Engineer: The site on this DUF982 domain-containing protein from Rhodobacterales is a largely nonpolar helical surface, interspersed with charged side chains, mostly acidic. How does a minibinder cover the greasy parts without burying a charge that has no partner?

The target sequence is: MSIVSRTDAMVECALELLLHDAGPKMDVVKILVNRWPEATGLQLMVALIGAANAIEQVYAVGSPARLDADRAIRRAVLLSLDLYALESRGISPARGRDLLAFWGEEASEAGSDSP

The starting binder, 89 residues long, is: MSLKEFLKILKSLDPEENPPEIQDYMFYLIFKYMIKEGIDIKETLKELKDYMKSRLSPETWKRLKKRIIKVVRKVAKENGLDFDFSFFE

The predicted pose of the binder on its target:
């Protein structure tokens, strides 16, 4: 019961971000994991695909909003790869907090590579 | 397959159980949808390659790349496509 409610909130959040915040710096998944660090990779995928599906249900083929659905699908590809990487480290199920830690490694490596 | 069907499949899975097979299956479904909608798979794979090479050791990338190629080749074959992966390998 409560798990479905969290997933619905995540879909709505993703949909709102995709439709109203088209900035190139907006990363819908990064926003989702900051709000729901306990969300699993599967729940994050549901949010992206759910948002894309909602856009398809509301907007006709050819509408500019369909590009926002495409953006969500492309982001889902990248999320799936991050999940593969975490799985190869033995983290399954990966959660939002695991993704944040994983992405923080990349930022840290760029700024603090000391022998 | 439609996003509605894809979403139903994802919602039917236990979010607390996420074995490696589910990740392959999710990736398979994403690419199946992309082929159906005419989304450029080659450009997507190029972006993916650059994204992951900057984040993974060469050995980890080598194993992941093999899994990705296997899944995409299966989807392409199911849709009558003969896809050359030389740019990705």
């Amino acid at each position: 019961m409560s798990i479905v409610s969290r997933t619905d909130a995540m879909v709505e959040c993703a949909l709102e971000l995709l439709l109203h915040d088209a900035g190139p710096k907006m990363d819908v998944v990064k926003i989702l994991v900051n709000r729901w660090p306990e969300a699993t990779g599967l729940q994050l995928m549901v949010a992206l695909i759910g948002a894309a599906n909602a856009i398809e249900q509301v907007y006709a083929v050819g509408s500019p909003a369909r590009l926002d659905a495409d953006r969500a699908i492309r982001r889902a590809v990248l999320l799936s790869l991050d999940l593969y990487a975490l799985e190869s480290r033995g983290i399954s199920p990966a959660r939002g907090r695991d993704l944040l830690a994983f992405w923080g490694e990349e930022a840290s490596e760029a700024g603090s590579d000391s022998p | 397959m439609s996003l509605k069907e894809f979403l139903k499949i994802l919602k039917s899975l236990d979010p607390e159980e996420n074995p490696p097979e589910i990740q392959d299956y999710m990736f398979y479904l994403i690419f199946k949808y992309m082929i159906k909608e005419g989304i450029d798979i080659k450009e997507t794979l190029k972006e993916l390659k650059d994204y992951m090479k900057s984040r993974l050791s060469p050995e980890t990338w080598k194993r992941l790349k093999k899994r990705i190629i296997k899944v995409v080749r299966k989807v392409a074959k199911e849709n009558g496509l003969d896809f050359d992966f030389s740019f990705f390998e």

Analyst: All structures and binding effects here are computed, with nothing measured in an experiment. Every swap is in the binder, and each trial is compared with the working design, the best one so far.

Engineer: What comes of Leu3 to Glu, Ser54 to Glu and Thr60 to Asn?

Analyst: Predicted affinity decreases sharply, and the binder has no reliable placement. Leu3, in helix 1, lies against target Ala52, Asn53, Glu56 and Ile73, while the other two only graze the surface. New acids near target Glu56 and Glu106 may be repelled, but no swap can be blamed individually.

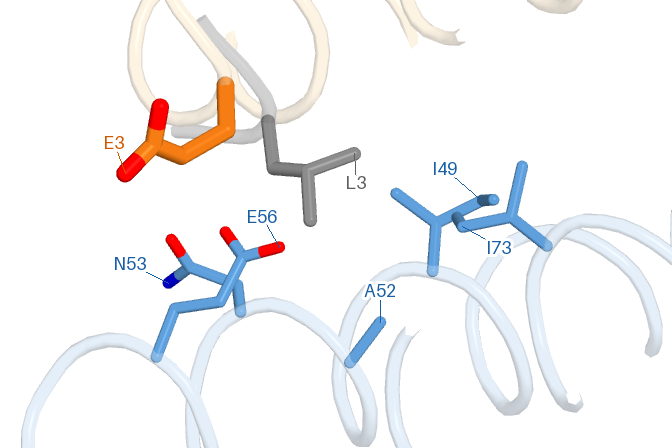
Leu3 to Glu near target Ala52, Asn53, Glu56 and Ile73, with the old side chain gray, the new one orange and target residues blue. These views use one predicted model apiece and draw its polar contacts as dashes; the text goes by what most predictions agree on, which may be fewer bonds.

Engineer: And Arg67 to Gln, in helix 4?

Analyst: The modelled interaction gets weaker. Arg67 forms a salt bridge with target Glu87, whereas glutamine only brushes target Tyr84. Losing the charge pair is the likely cost.

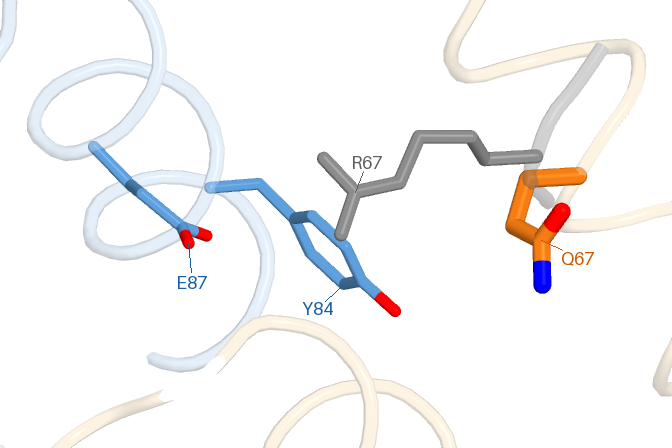
Arg67 to Gln beside target Tyr84 and Glu87.

Engineer: What about Leu3 to Gln, Asn18 to Gln and Leu64 to Val?

Analyst: That trial is inferior by the score. Of leucine's target partners, Gln3 keeps only Asn53. Loop residue 18 reaches target Leu42 but loses its backbone hydrogen bond to target Ser92, while Val64 still meets target Tyr84. Either loss could matter.

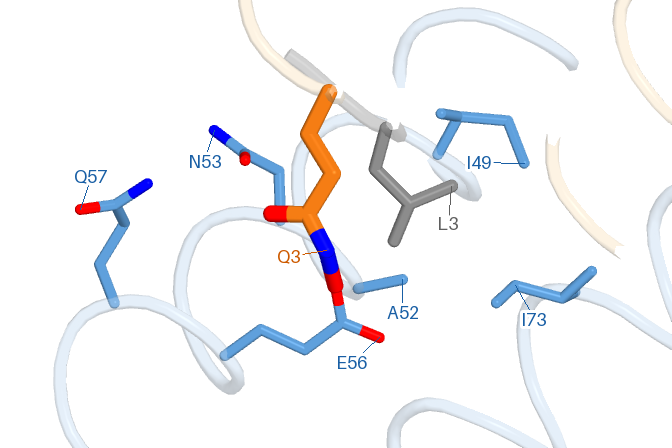
Leu3 to Gln among target Ala52, Asn53, Glu56 and Ile73.

Engineer: How does Lys11 to Arg fare?

Analyst: Predicted affinity is about the same, so lysine stays. This helix 1 position keeps its contact with target Val46 and adds a salt bridge to target Asp8. Charge pairs compete with water, which may be why this one brings no clear gain.

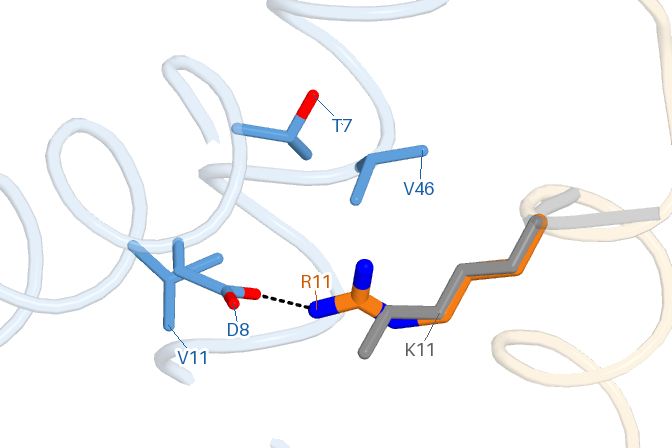
Lys11 to Arg with target Asp8 and Val46.

Engineer: And Pro19 to Arg, in the loop before helix 2?

Analyst: Predicted affinity increases, and this becomes the working design. Neither residue holds a steady contact with the target, so the effect looks indirect. Binder Gln23, Phe31 and Met34 gain contacts with target Glu87, Val77 and Ile73 respectively, while binder Leu3 loses Ile73. Arginine might suit an exposed loop near an acidic surface, but the contacts do not settle the cause.

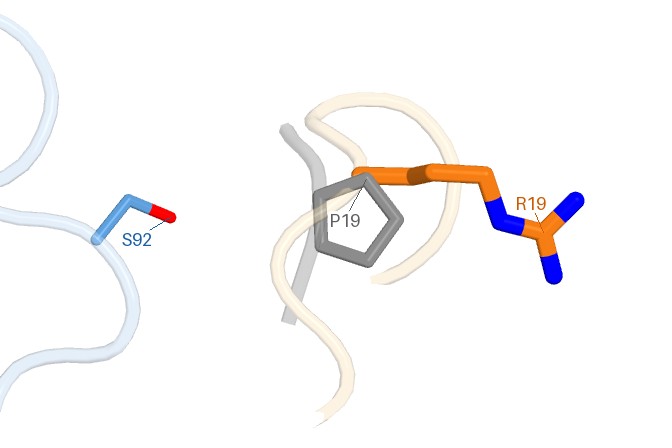
Pro19 to Arg, shown with target Ser92.

Engineer: With Arg19 in place, what do Phe6 to Tyr, Gln23 to Glu and Tyr33 to Glu do?

Analyst: The modelled interaction gets far weaker, with no trustworthy bound arrangement. Phe6 and Tyr33 normally cover target Ile49 and Ile73, and Gln23 sits beside target Glu87. Added polarity over nonpolar patches and repulsion between acids are both plausible causes.

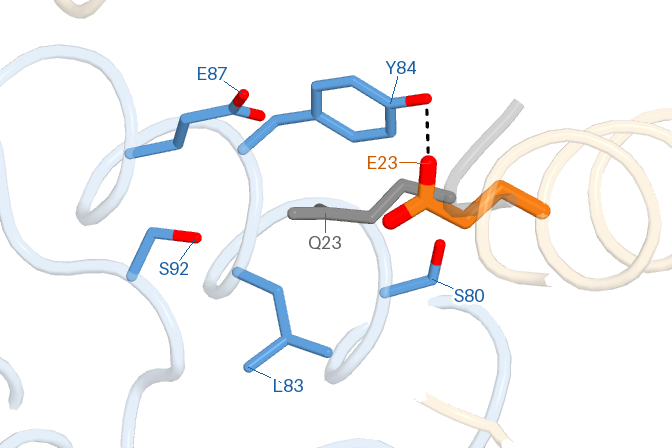
Gln23 to Glu near target Leu83, Tyr84 and Glu87.

Engineer: Suppose Gln23 to Glu comes with Lys4 to Val and Glu16 to Ile instead.

Analyst: Predicted affinity decreases. Glu23 keeps its neighbours but loses the hydrogen bond to the backbone of target Tyr84. Position 4 gives up a backbone hydrogen bond to target Asn53, and Ile16 cannot replace the loop's salt bridge to target Arg95. These polar links go together, so their separate costs are unknown.

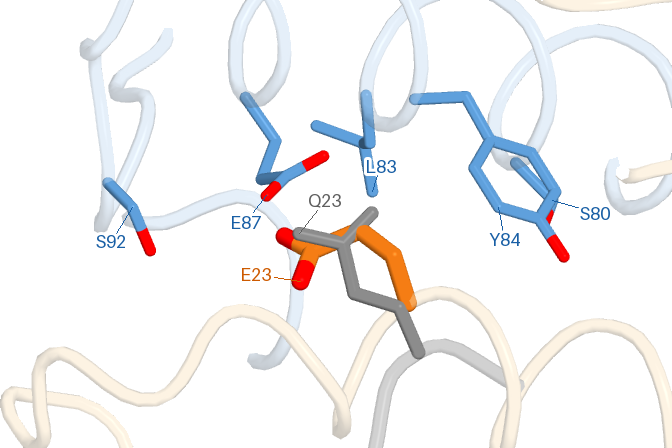
Gln23 to Glu with target Ser80, Leu83, Tyr84 and Glu87.

Engineer: What does Phe27 to Tyr do in helix 2?

Analyst: It weakens the modelled interaction. Either ring rests against target Ser80, Leu81 and Tyr84, but nearby binder Phe31 loses touch with target Val77. The added hydroxyl probably fits poorly here and disturbs the neighbouring packing.

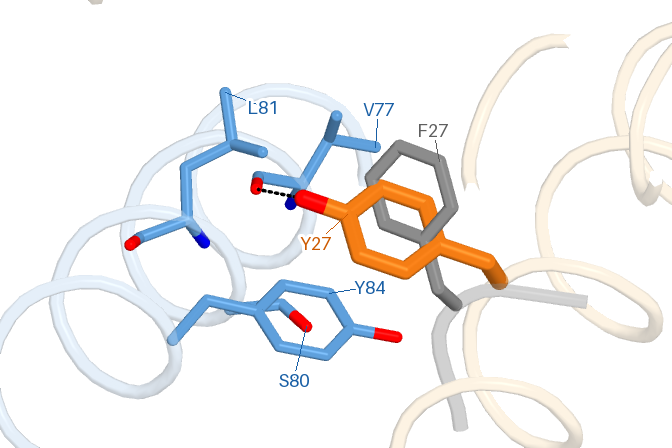
Phe27 to Tyr among target Val77, Ser80, Leu81 and Tyr84.

Engineer: How about Asn18 to His, Thr44 to Ser and Ser54 to Pro?

Analyst: By the score, the result is inferior. His18 lies against target Glu87, Ser92 and Pro93 but lacks the backbone hydrogen bond to Ser92. Ser44 gains a hydrogen bond to target Arg74. The lost loop bond, or a proline straining helix 3, may outweigh that gain.

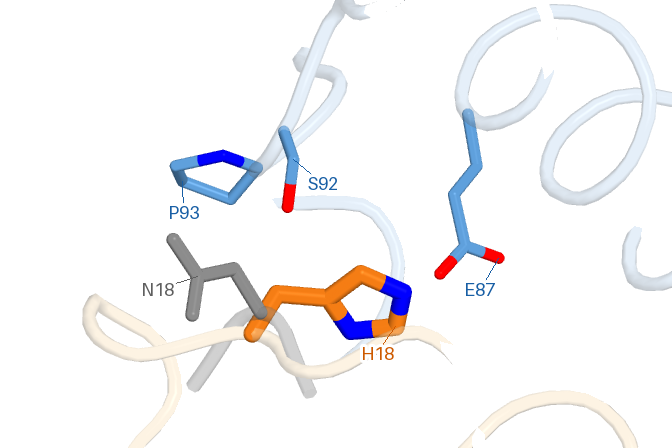
Asn18 to His beside target Glu87, Ser92 and Pro93.

Engineer: What happens with Arg19 to Phe?

Analyst: Predicted affinity decreases, so arginine stays. Phenylalanine finds no lasting partner either, and the backbone hydrogen bonds from binder Lys4 and Asn18 to target Asn53 and Ser92 disappear. With arginine ahead of both proline and phenylalanine, this loop position may prefer a polar or positive side chain.

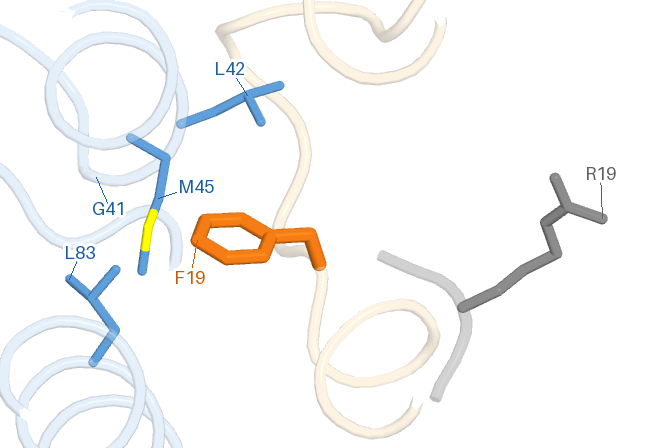
Arg19 to Phe, the old binder laid onto the new pose, with target Leu42, Met45 and Leu83.

Engineer: And Met52 to Leu, in helix 3?

Analyst: The modelled interaction gets weaker. Both side chains touch target Leu81, and contacts are even added elsewhere, so the contacts do not explain it. Flexible, unbranched methionine may simply fit better.

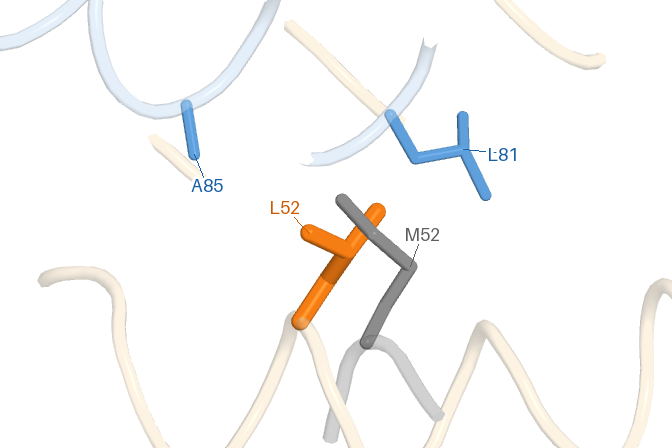
Met52 to Leu next to target Leu81 and Ala85.

Engineer: What follows from Leu3 to Phe, Phe27 to Trp and Phe31 to Glu?

Analyst: A large decrease in predicted affinity, and no dependable pose. Phe31 normally covers target Val77, a poor partner for a carboxylate. The bigger side chains at 3 and 27 could also crowd the interface, though this trial cannot separate those effects.

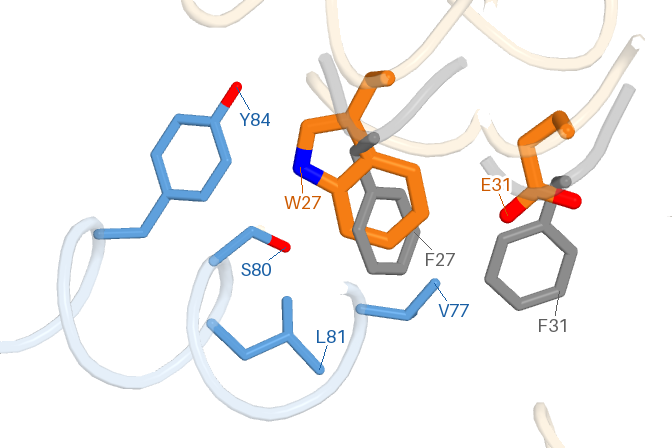
Phe27 to Trp and Phe31 to Glu with target Val77, Ser80, Leu81 and Tyr84.

Engineer: How does Leu7 to Phe compare?

Analyst: It is roughly level by the score, and leucine stays. From helix 1, the ring keeps target Val46, Ile49, Gly50 and Asn53 and reaches target Val11, while binder Lys11 loses Val46. There seems to be room for bulk, with little reward.

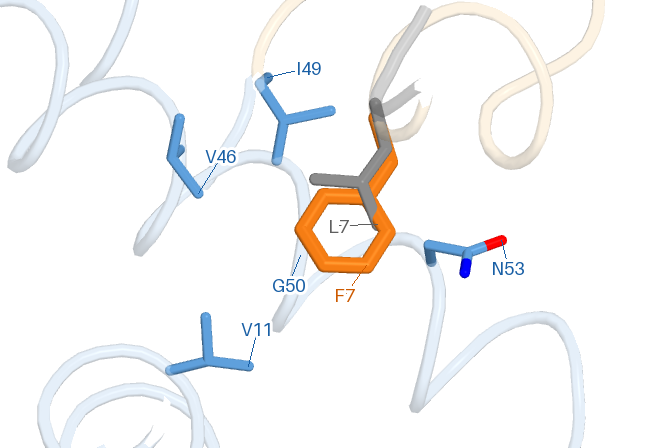
Leu7 to Phe among target Val11, Val46, Ile49, Gly50 and Asn53.

Engineer: What about Leu3 to Gly, Met26 to Arg and Phe31 to Pro?

Analyst: That design is far inferior by the score and cannot be placed with confidence. Glycine removes the side chain at 3, arginine brings charge to the spot facing target Met45, and proline replaces the ring over target Val77. Glycine and proline also tend to destabilize helices, so the fold itself may suffer.

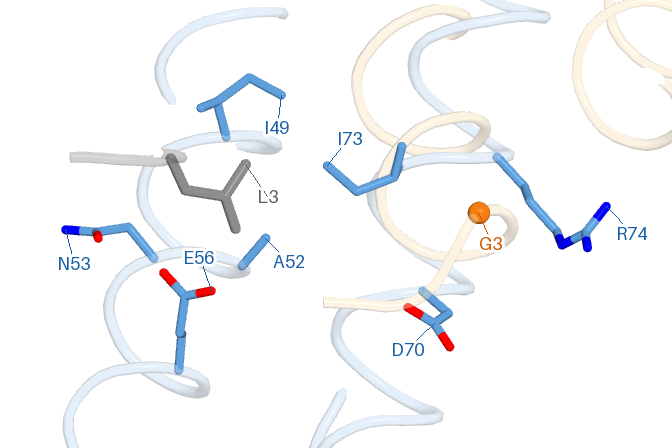
Leu3 to Gly, the variant laid onto the earlier design's pose, with target Ala52, Asn53, Glu56 and Ile73.

Engineer: And Gln23 to Ala alone?

Analyst: Predicted affinity decreases. Glutamine, in helix 2, spans target Leu83, Tyr84 and Glu87 and hydrogen bonds to the Tyr84 backbone. Alanine merely touches Tyr84. This suggests that reach and an amide donor are useful here, consistent with glutamate also losing that bond.

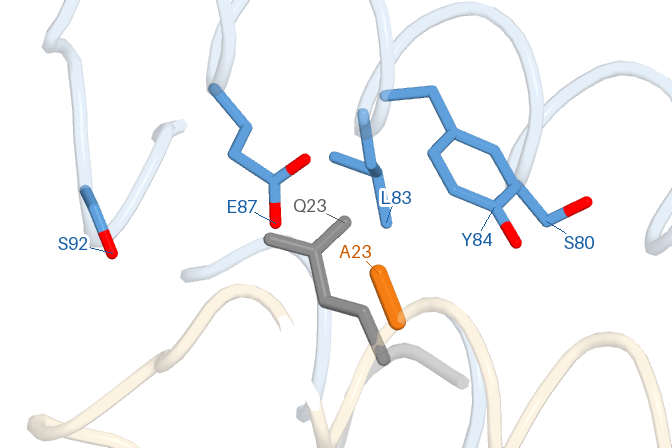
Gln23 to Ala beside target Leu83, Tyr84 and Glu87.

Engineer: What do Leu3 to Met, Pro20 to Lys and Leu56 to Arg give?

Analyst: The modelled interaction is essentially unchanged, and none is carried forward. Met3 adds target Ile49 and Ile73, Lys20 touches target Glu87 as proline does, and Arg56 trades target Phe102 for a backbone hydrogen bond to target Glu106. Binder Lys4 and Leu10 lose links to target Asn53 and Val46, so gains and losses may cancel.

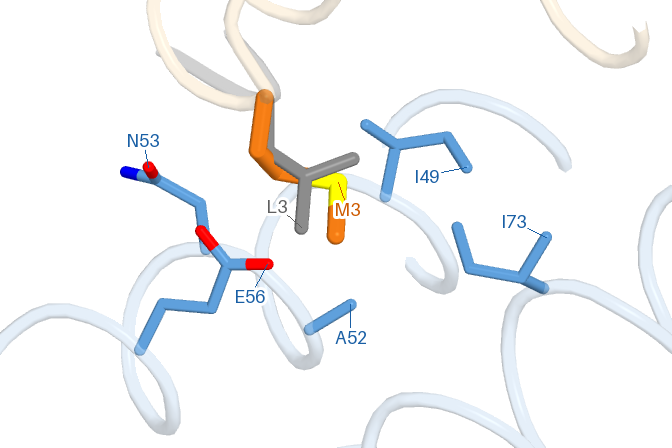
Leu3 to Met among target Ile49, Ala52, Asn53, Glu56 and Ile73.

Engineer: How do Phe31 to Tyr, Arg63 to Ala and Arg67 to Tyr fare?

Analyst: Together they decrease predicted affinity. Tyr31 still covers target Val77, and Arg63 has only a glancing contact with target Ser88 to lose. Tyr67 stays against target Tyr84 but forfeits the salt bridge to target Glu87, and binder Asp24 loses its hydrogen bond to Tyr84. The missing bridge echoes Arg67 to Gln and probably contributes.

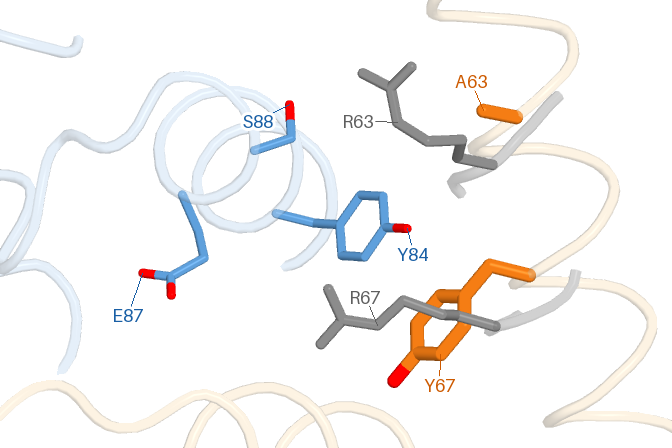
Arg67 to Tyr and Arg63 to Ala with target Tyr84, Glu87 and Ser88.

Engineer: And Asn18 to Leu, Phe27 to Tyr and Arg55 to Lys?

Analyst: The modelled interaction gets weaker. Leu18 keeps the backbone hydrogen bond to target Ser92 but loses the packing there and at target Pro93. Lys55 preserves the salt bridge to target Glu106. Tyr27 hydrogen bonds to the backbone of target Val77 but leaves target Leu81, and binder Phe31 again loses Val77. Since Tyr27 is unfavorable alone, it is a reasonable suspect.

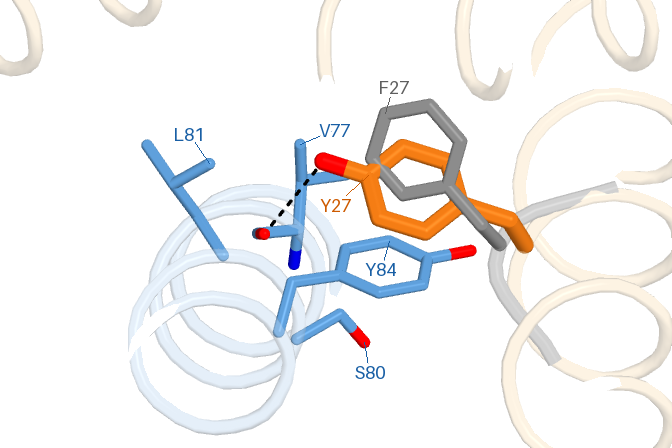
Phe27 to Tyr beside target Val77, Ser80, Leu81 and Tyr84.

Engineer: What about Met1 to Ser, Met26 to Ile and Thr60 to Val?

Analyst: This trial is superior by the score, and all three swaps join the working design. Ser1 skims target Asn53, Glu56 and Gln57, where methionine has no stable contact. Ile26 keeps target Met45, and Val60, like threonine, only grazes target Ser88. Binder Asn18 adds a hydrogen bond to the backbone of target Ser92, while binder Gln23 and Ile30 lose some packing. The contacts offer no clear explanation, and no single swap earns the credit.

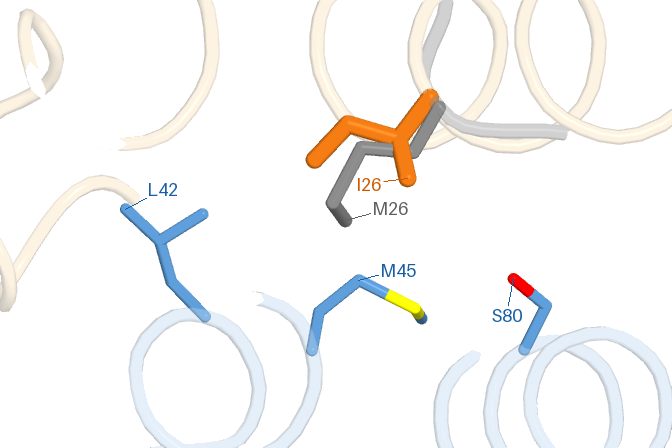
Met26 to Ile near target Leu42, Met45 and Ser80.

Engineer: Which design is best overall?

Analyst: That one, combining Met1 to Ser, Pro19 to Arg, Met26 to Ile and Thr60 to Val. Its predicted affinity is far above that of the start, and its interface is modelled with confidence.

Its sequence is: SSLKEFLKILKSLDPEENRPEIQDYIFYLIFKYMIKEGIDIKETLKELKDYMKSRLSPEVWKRLKKRIIKVVRKVAKENGLDFDFSFFE

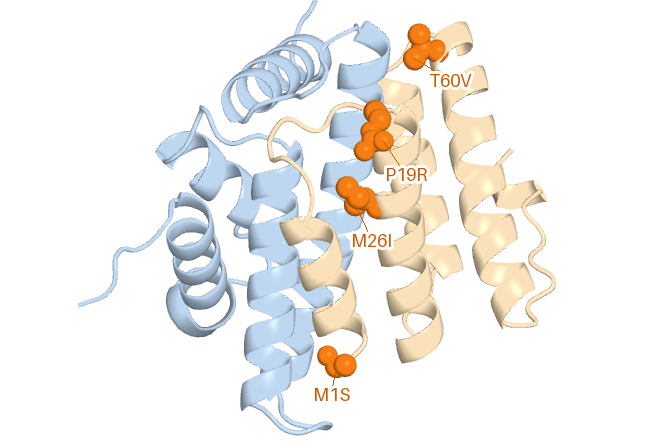
The whole final complex, target pale blue and binder pale orange, with side chains that differ from the start as orange spheres.

Engineer: So what does this target want from a binder?

Analyst: The predictions favor a well-fitted nonpolar centre. Binder Leu3, Phe6, Leu7 and Leu10 follow the target helix from Leu42 to Glu56, and binder Ile26 and Ile30 cover target Met45. Binder Phe27 and Met52 meet target Leu81, and binder Phe31 covers target Val77. Even the conservative swaps to tyrosine at 27 and leucine at 52 are disfavored.

Around that centre, they favor specific polar partners: binder Gln23 by target Tyr84 and Glu87, binder Arg67 paired with Glu87 and, less certainly, binder Asn18, Glu16 and Arg55 with target Ser92, Arg95 and Glu106 respectively. Arginine is preferred at binder position 19 despite having no steady partner.

On the evidence of combined swaps, they argue against acids near the target's glutamates, charges over its nonpolar patches, and proline or glycine within binder helices. Extra contacts alone, as at binder positions 7 and 11, need not increase predicted affinity.